Changing a minibinder against a FAS1-like dehydratase

The target was the FAS1-like dehydratase domain-containing protein from Amycolatopsis coloradensis.

Target sequence: MEPNEHPPAQKVVTTVEIEVSRQQIRDFTIALGFPADDWDGELTAPATFPLALSMRALESALAQYGAELSEVVHRDQHFAYTRPIHSGDVLTATVSLSDSESIAKAGVITAITEIDDMSGNHVCTSTSTIVALATPGRRAG

Starting minibinder sequence: MRRLLLFLQYLQAAAELDRRLRETGDKETVRVVVESGDRDGDGRLVRAEVVVDKKLRTVSIRFEYR

Folding the sequences together gives this model.
Amino acid sequence: MEPNEHPPAQKVVTTVEIEVSRQQIRDFTIALGFPADDWDGELTAPATFPLALSMRALESALAQYGAELSEVVHRDQHFAYTRPIHSGDVLTATVSLSDSESIAKAGVITAITEIDDMSGNHVCTSTSTIVALATPGRRAG
Amino acid sequence: MRRLLLFLQYLQAAAELDRRLRETGDKETVRVVVESGDRDGDGRLVRAEVVVDKKLRTVSIRFEYR
């Protein structure tokens, strides 16, 4: 059965509660190559910030699956917001990944991070599409 | 580690996006192509196409490699 005819199988790998701090936003802004914001009020995270929230889970998935995938590339990234993320937000991030059978068949890791606020309202969906570059004997997992 | 470097490469592309958004103003849909320098990781990343839809509140990035 082709995965593109049905929703890909996704497994939740972690659910974490994250308090978004000013320092997290400042660190990410600096990593983007912009000056840190010295505004002493509420900071708004850049639109690409949710990738930072999923980074540990993605690293873990790559380690679990891709100790043998020395070369992966980030093909697509998608963010869909209902509202921006701000300093002081307390969020729940639920990270799911393509299951290992789907990864082995397609050579693609789809990581989805659903971000909700502490009231259960949806804030953002972040979707990362990671593809393995061909490595002899390792691509299929 | 290589995985962290991968994320830093994506952050570099995202920083160019933020700069381009400031330059294009309040257009409802913005499409930006950012060319990569040969110094990004091992030089494989060629460009990133970014589409921002302010009405749908979405950002889509497609990375292209040589």

Every structure and every change in binding described here was predicted, not measured.

The first trial made Arg44Tyr + Thr58Phe + Phe63His in the starting binder, our initial template. Arg44 had grazed the target's Leu133, Thr58 had rested on its His78 and Ala80, and Phe63 had leaned on its His74 and Arg75, with a backbone hydrogen bond to Arg75. The variant ranked far lower. It could not be placed reliably on the target. Two changes lay in the binder's third strand, which paired with a target strand, so that pairing may have suffered.

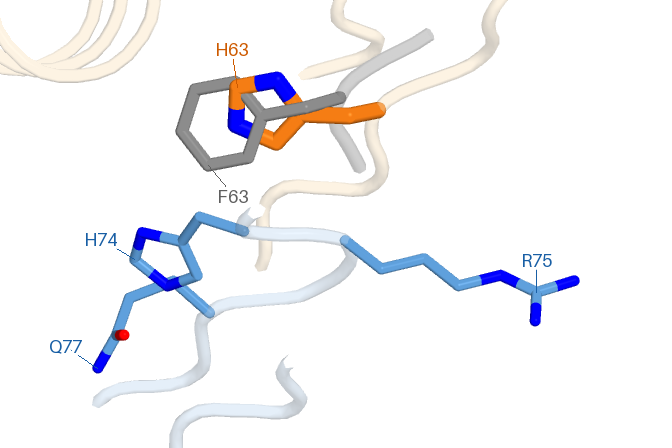
Phe63His is shown near the target's His74, Arg75 and Gln77, with the old side chain gray, the new one orange and target residues blue. The close-ups each come from a single predicted structure, whose polar contacts are dashed; the description keeps to bonds found in a majority of the models.

Next came Tyr10Phe + Ala14Ser + Ala15Leu, all in the binder's first helix. On the target, Tyr10 had touched Leu51 and His74, Ala14 had touched Thr48, and Ala15 had touched Leu32. Predicted binding was essentially unchanged. The binder shifted, leaving Phe10 without a steady contact and Ser14 only brushing Thr48, while the larger Leu15 reached Leu32, Phe34 and Pro46. Other helix residues gained contacts too, so gains and losses may have cancelled.

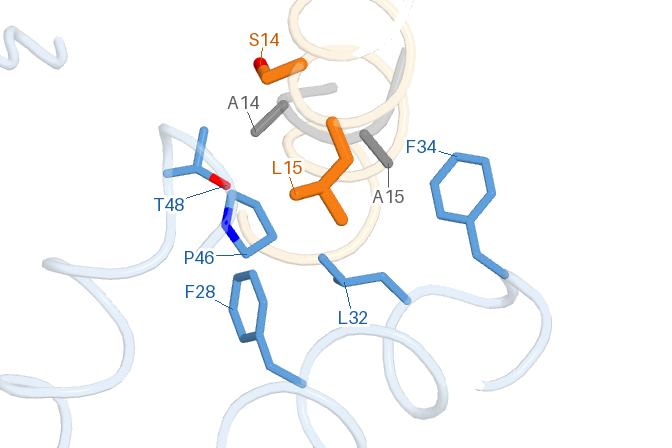
Ala15Leu and Ala14Ser are shown near the target's Leu32, Phe34, Pro46 and Thr48, with the old binder laid onto the new pose.

The third trial was Leu6Phe + Thr58Asn + Phe63Thr. Leu6 had lain against the target's Val73, and the other two changes revisited the strand positions beside its His78 and His74. Predicted binding was much weaker. Again no dependable complex emerged. A small, polar threonine may have been a poor substitute for the ring at position 63, but it was not tested alone.

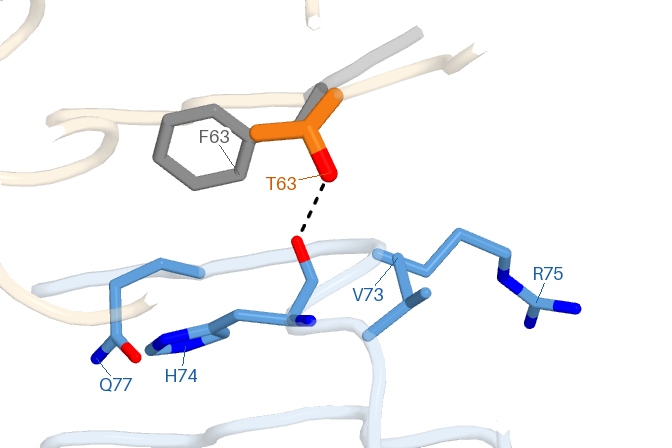
Phe63Thr is shown with the target's Val73, His74, Arg75 and Gln77.

In Arg19Glu + Arg57His + Ile61Lys, the old Arg19 had touched the target's Phe34. Arg57 had contacted and hydrogen-bonded to the target's Tyr81 and Thr82, and Ile61 had paired backbone to backbone with its Gln77. This design was far inferior by the score. Its position on the target was uncertain. Isoleucine suits a strand well, and exchanging it for a charged lysine could have unsettled the pairing.

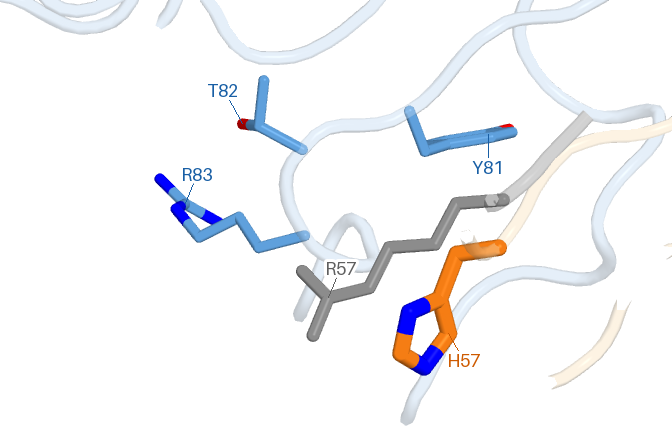
Arg57His is shown beside the target's Tyr81, Thr82 and Arg83.

The fifth trial combined Leu6Ala + Arg44Ala + Arg62Ile. Leu6 and Arg44 had met the target's Val73 and, faintly, Leu133. Arg62 had formed a salt bridge with the target's Asp76, despite lying against its like-charged Arg75. Predicted binding was reduced. Neither alanine held a contact, and Ile62 only skimmed Arg75 and Asp76. Losing the salt bridge and the nonpolar contact probably outweighed any relief from charge repulsion.

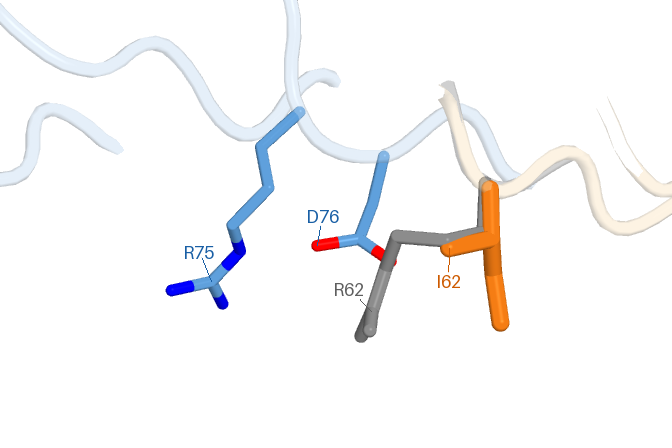
Arg62Ile is shown opposite the target's Arg75 and Asp76.

Then came Ala15Ser + Leu17Tyr + Tyr65Met. Ala15 had sat against the target's Leu32 and Leu17 against its Thr48, while Tyr65 had covered its Val73 and His74 and hydrogen-bonded to the His74 backbone. The design ranked lower. Ser15 added a hydrogen bond to the Leu32 backbone, Tyr17 met Ala47 instead of Thr48, and Met65 kept only Val73. The new bond apparently did not make up for what was lost.

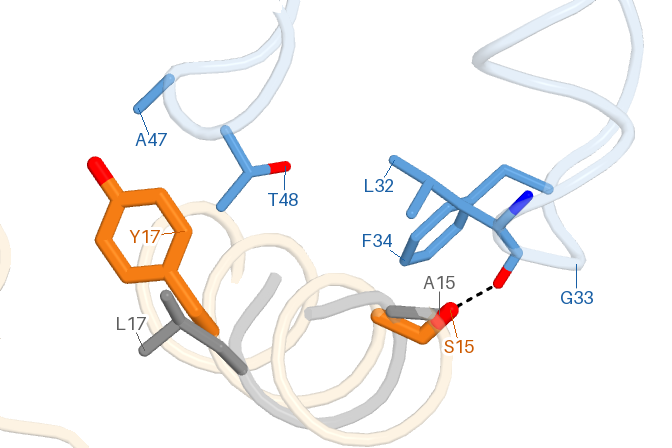
Ala15Ser and Leu17Tyr are shown near the target's Leu32, Phe34, Ala47 and Thr48.

The seventh trial was Tyr10Trp + Asp18Glu + Phe63Met. Tyr10 and Phe63 had both touched the target's His74, and Asp18 had touched its Phe34. Predicted binding stayed about level. Trp10 hydrogen-bonded to His74 and extended to Asp76 and Gln77, and Glu18 added Leu32. Met63 kept His74 and the backbone bond, but both it and the binder's Arg62 stopped resting on Arg75. Methionine thus seemed tolerable, at least in this company.

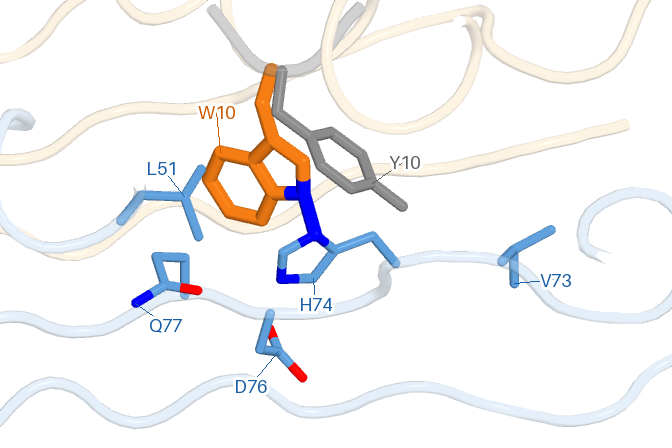
Tyr10Trp is shown among the target's Leu51, His74, Asp76 and Gln77.

With Arg2Ile + Phe7Asp + Leu11His, we moved toward the binder's amino terminus. Arg2 had contacted the target's Ser70 and Phe7 its Met55, while Leu11 had lightly brushed its Phe28, Ala31 and Leu32. The ranking hardly moved. In a shifted pose, Ile2 found Leu62, His11 settled on Ala31, and Asp7 made no lasting contact. Several contacts elsewhere disappeared, so the contacts did not readily explain the even result.

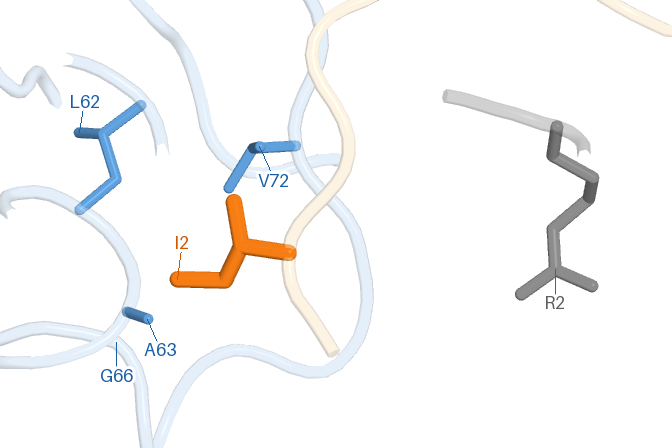
Arg2Ile is shown near the target's Leu62, Ala63, Gly66 and Val72, with the old binder laid onto the new pose.

The ninth trial made Arg22Ile + Phe63Asp + Tyr65Phe. Arg22 had just reached the target's Phe34, while Phe63 and Tyr65 had together covered its Val73 through Arg75. These changes were expected to hurt binding greatly. No trustworthy pose was found. Plausibly, a short, charged aspartate could not replace the nonpolar ring, and Phe65 lacked the hydroxyl that lets a tyrosine side chain hydrogen-bond.

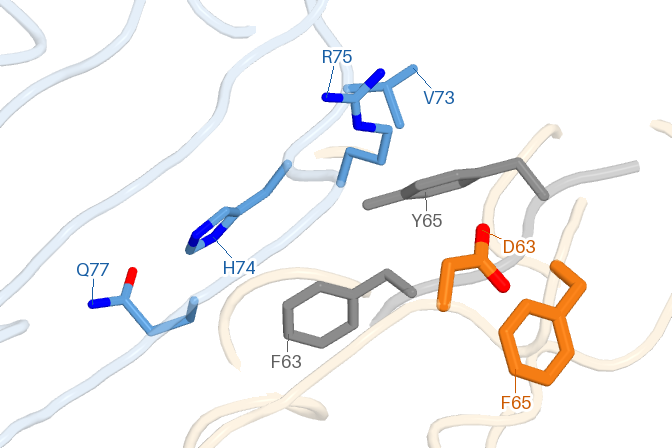
Phe63Asp and Tyr65Phe are shown along the target's Val73, His74, Arg75 and Gln77.

Next was Met1Ser + Arg3Ser + Gly25Pro, all in binder loops. Only Arg3 had touched the target, grazing Glu59 and Ala63. Predicted binding was much stronger, and this became the template. Ser3 lay against Glu59 and hydrogen-bonded to it, while Ser1 and Pro25 made no steady contact. The binder's Tyr10 left the target's His74 and bonded to the Thr48 backbone, though Ser60 lost its bond to His78. A short hydroxyl side chain may have let the helix seat better, and proline may have stiffened its loop, but their shares could not be separated.

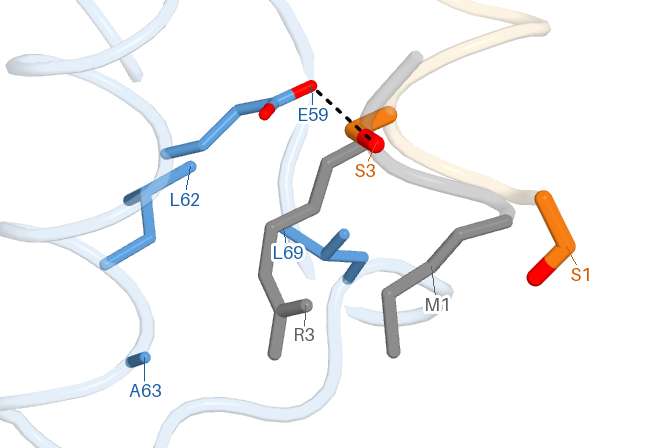
Arg3Ser and Met1Ser are shown near the target's Glu59, Leu62, Ala63 and Leu69.

On that template came Leu4Pro + Asp18Gln + Ser60Asp. Leu4 had no steady partner, Asp18 had touched the target's Phe34, and Ser60 had only skimmed its Gln77 and His78. Predicted binding improved, and these changes were carried into a new template. Pro4 brushed Leu69 and Val72, Gln18 spanned Leu32 and Phe34, and Asp60 hydrogen-bonded to His78. A longer, neutral side chain likely suited the nonpolar patch, and a carboxylate is a natural partner for histidine.

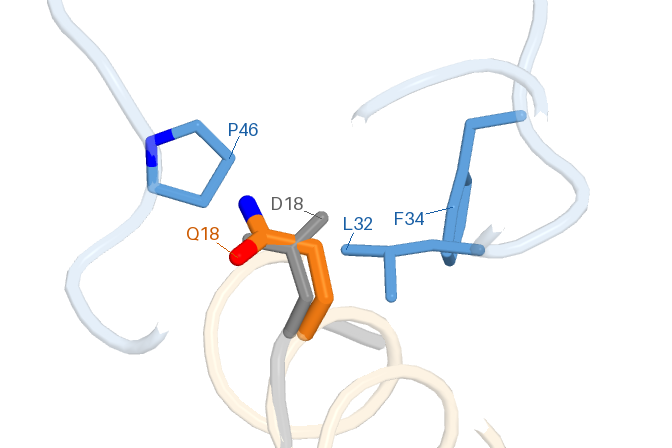
Asp18Gln is shown beside the target's Leu32, Phe34 and Pro46.

The twelfth trial was Leu11Met + Ala14Lys + Phe63Tyr. Leu11 now rested on the target's Phe28 and Ala31, Ala14 on its Thr48, and Phe63 on its His74 and Arg75. It ranked far below the template. Tyr63 preserved the old contacts, but Met11 lost its hold, Lys14 only grazed Leu32, and the binder's Tyr10 lost the target's Phe79. A long, charged lysine may have fitted poorly where alanine had sat close.

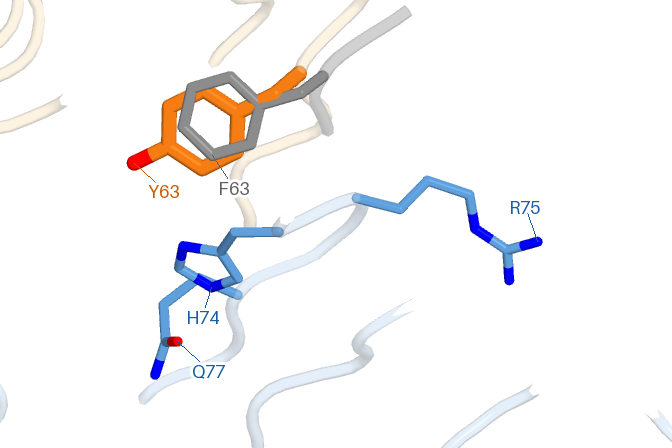
Phe63Tyr is shown with the target's His74, Arg75 and Gln77.

In Leu17Phe + Arg19Lys + Asp60Lys, the first two residues had lightly touched the target's Thr48 and Phe34, respectively, and Asp60 had bonded to its His78. Predicted binding fell sharply. Phe17 made fuller contact with Thr48, and Lys19 still grazed Phe34. Lys60 touched His78 without a hydrogen bond, and the binder's Thr58 lost His78, making the charge reversal a likely contributor.

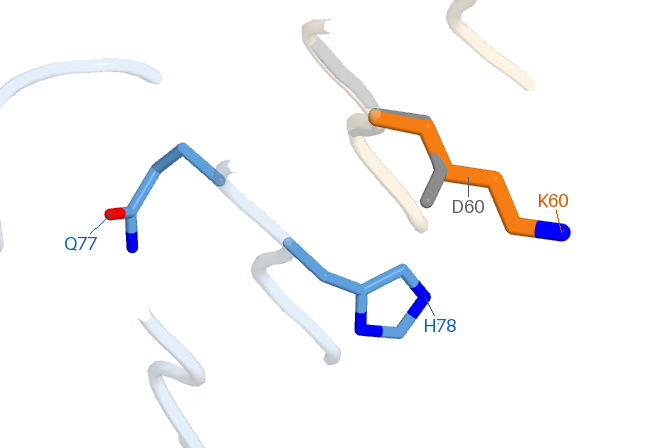
Asp60Lys is shown facing the target's Gln77 and His78.

Then came Phe7Leu + Leu8Glu + Ala15Gly. Phe7 had covered the target's Ala52 and Met55, Leu8 had no steady contact, and Ala15 had met its Leu32. By the score, this was neither superior nor inferior. Leu7 kept Met55, Glu8 stayed clear of the target, and Gly15 skimmed Leu32 and Phe34. These positions seemed to have some latitude.

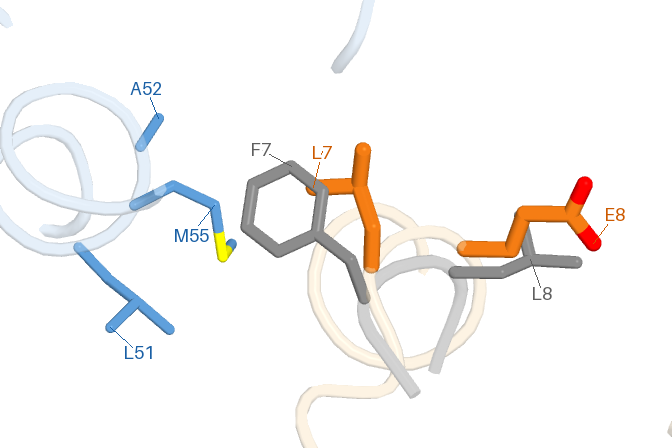
Phe7Leu and Leu8Glu are shown near the target's Leu51, Ala52 and Met55.

The fifteenth trial made Pro4Lys + Ile61Lys + Arg62Tyr. Pro4 had brushed the target's Leu69 and Val72, Ile61 had paired with its Gln77, and Arg62 had formed the salt bridge to its Asp76. Predicted binding was far weaker. As with the earlier Lys61 variant, no reliable pose emerged. That cast further suspicion on this lysine, although tyrosine also removed the charge needed for the salt bridge.

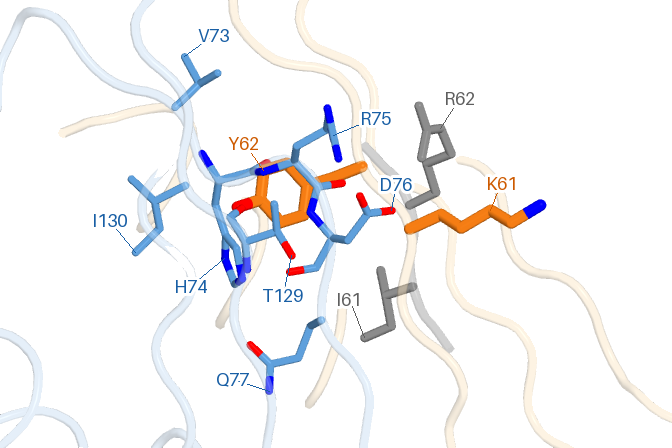
Ile61Lys and Arg62Tyr are shown near the target's Arg75, Asp76 and Gln77, with the variant laid onto the earlier design's pose.

Next we had Arg22Phe + Arg44Gln + Phe63Tyr. In the template, Arg22 lay on the target's Phe34, Arg44 on its Leu133, and Phe63 on its His74 and Arg75. The variant ranked much lower. Neither arginine's replacement held a contact, and the binder's Leu11 lost the target's Phe28 and Ala31. Tyr63 again kept its contacts, but both variants carrying it had loosened Leu11's position, so its hydroxyl may not have been harmless.

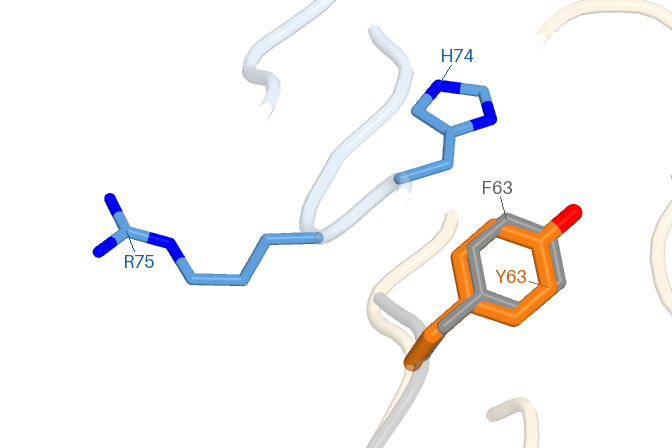
Phe63Tyr is shown against the target's His74 and Arg75.

The seventeenth trial was Tyr10Leu + Leu17Tyr + Arg44Glu. Tyr10 had touched the target's Thr48, Leu51 and Phe79 and bonded to the Thr48 backbone. Leu17 had grazed Thr48, and Arg44 had rested on the target's Leu133. Predicted binding was greatly reduced. Leu10 touched Leu51 and His74, Tyr17 met Ala47, and Glu44 lost contact. Although other residues had been tolerated at position 10 earlier, tyrosine's reach and hydrogen bond may have mattered more in this template.

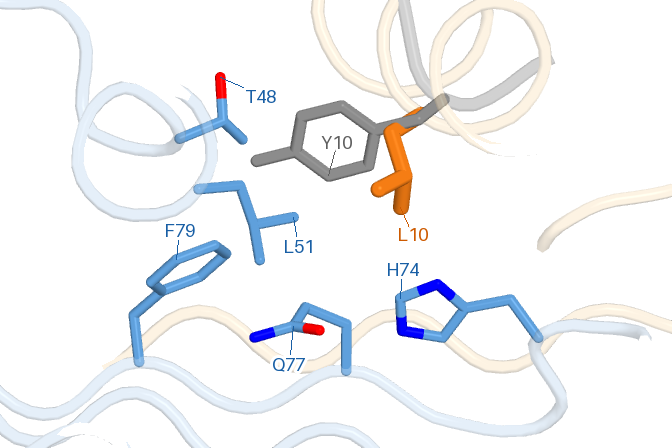
Tyr10Leu is shown among the target's Thr48, Leu51, His74 and Phe79.

Then came Gln9Leu + Ala15Met + Tyr65Leu. Gln9 had no steady partner, Ala15 had touched the target's Leu32, and Tyr65 had covered its Val73 and His74, bonding to the latter's backbone. The combination was expected to hurt binding considerably. Leu9 stayed unengaged, Met15 kept Leu32, and Leu65 only brushed Val73, while the binder's Leu11 lost the target's Phe28. As with methionine earlier, giving up Tyr65's ring and hydrogen bond was a likely cost.

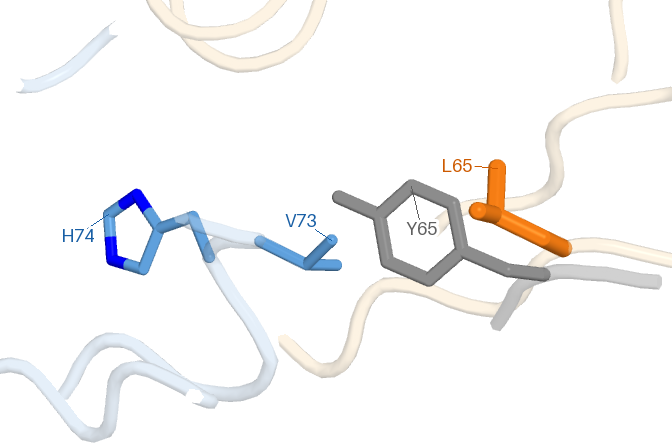
Tyr65Leu is shown beside the target's Val73 and His74.

The best design overall came from the eleventh trial and carried Met1Ser + Arg3Ser + Leu4Pro + Asp18Gln + Gly25Pro + Ser60Asp. It ranked far higher than the start, with a confidently predicted interface.

Final minibinder sequence: SRSPLLFLQYLQAAAELQRRLRETPDKETVRVVVESGDRDGDGRLVRAEVVVDKKLRTVDIRFEYR

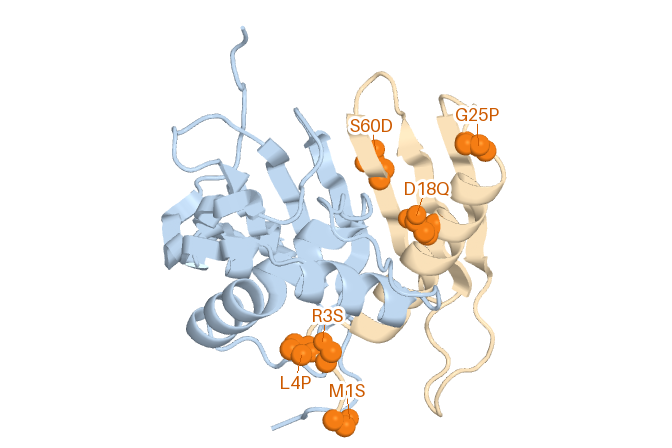
The final complex is shown with the target pale blue, the binder pale orange and the side chains that differ from the start as orange spheres.

So what did this target want? Since changes always came in groups, the lessons remained inferences. The predictions favored a binder strand, residues 57 to 65, paired along the target's Val73 to Thr82. It carried a hydrogen-bond acceptor, Asp60, for the target's His78, a strand-forming Ile61, a positive Arg62 for the target's Asp76, a nonpolar Phe63, and Tyr65 reaching the target's His74 backbone.

On the other side, the predictions favored a helix against the target's largely nonpolar surface, with Tyr10 at the target's Thr48, Leu51 and Phe79, Leu11 at its Phe28 and Ala31, a small residue at 14, and neutral Gln18 at its Leu32 and Phe34. Ser3 supplied a hydroxyl for the target's Glu59, while binder positions 7 and 15 were more forgiving. The predictions argued against combinations that put lysine at 14, 60 or 61, placed a polar side chain at 63, or gave up Arg44, Arg62 or Tyr65.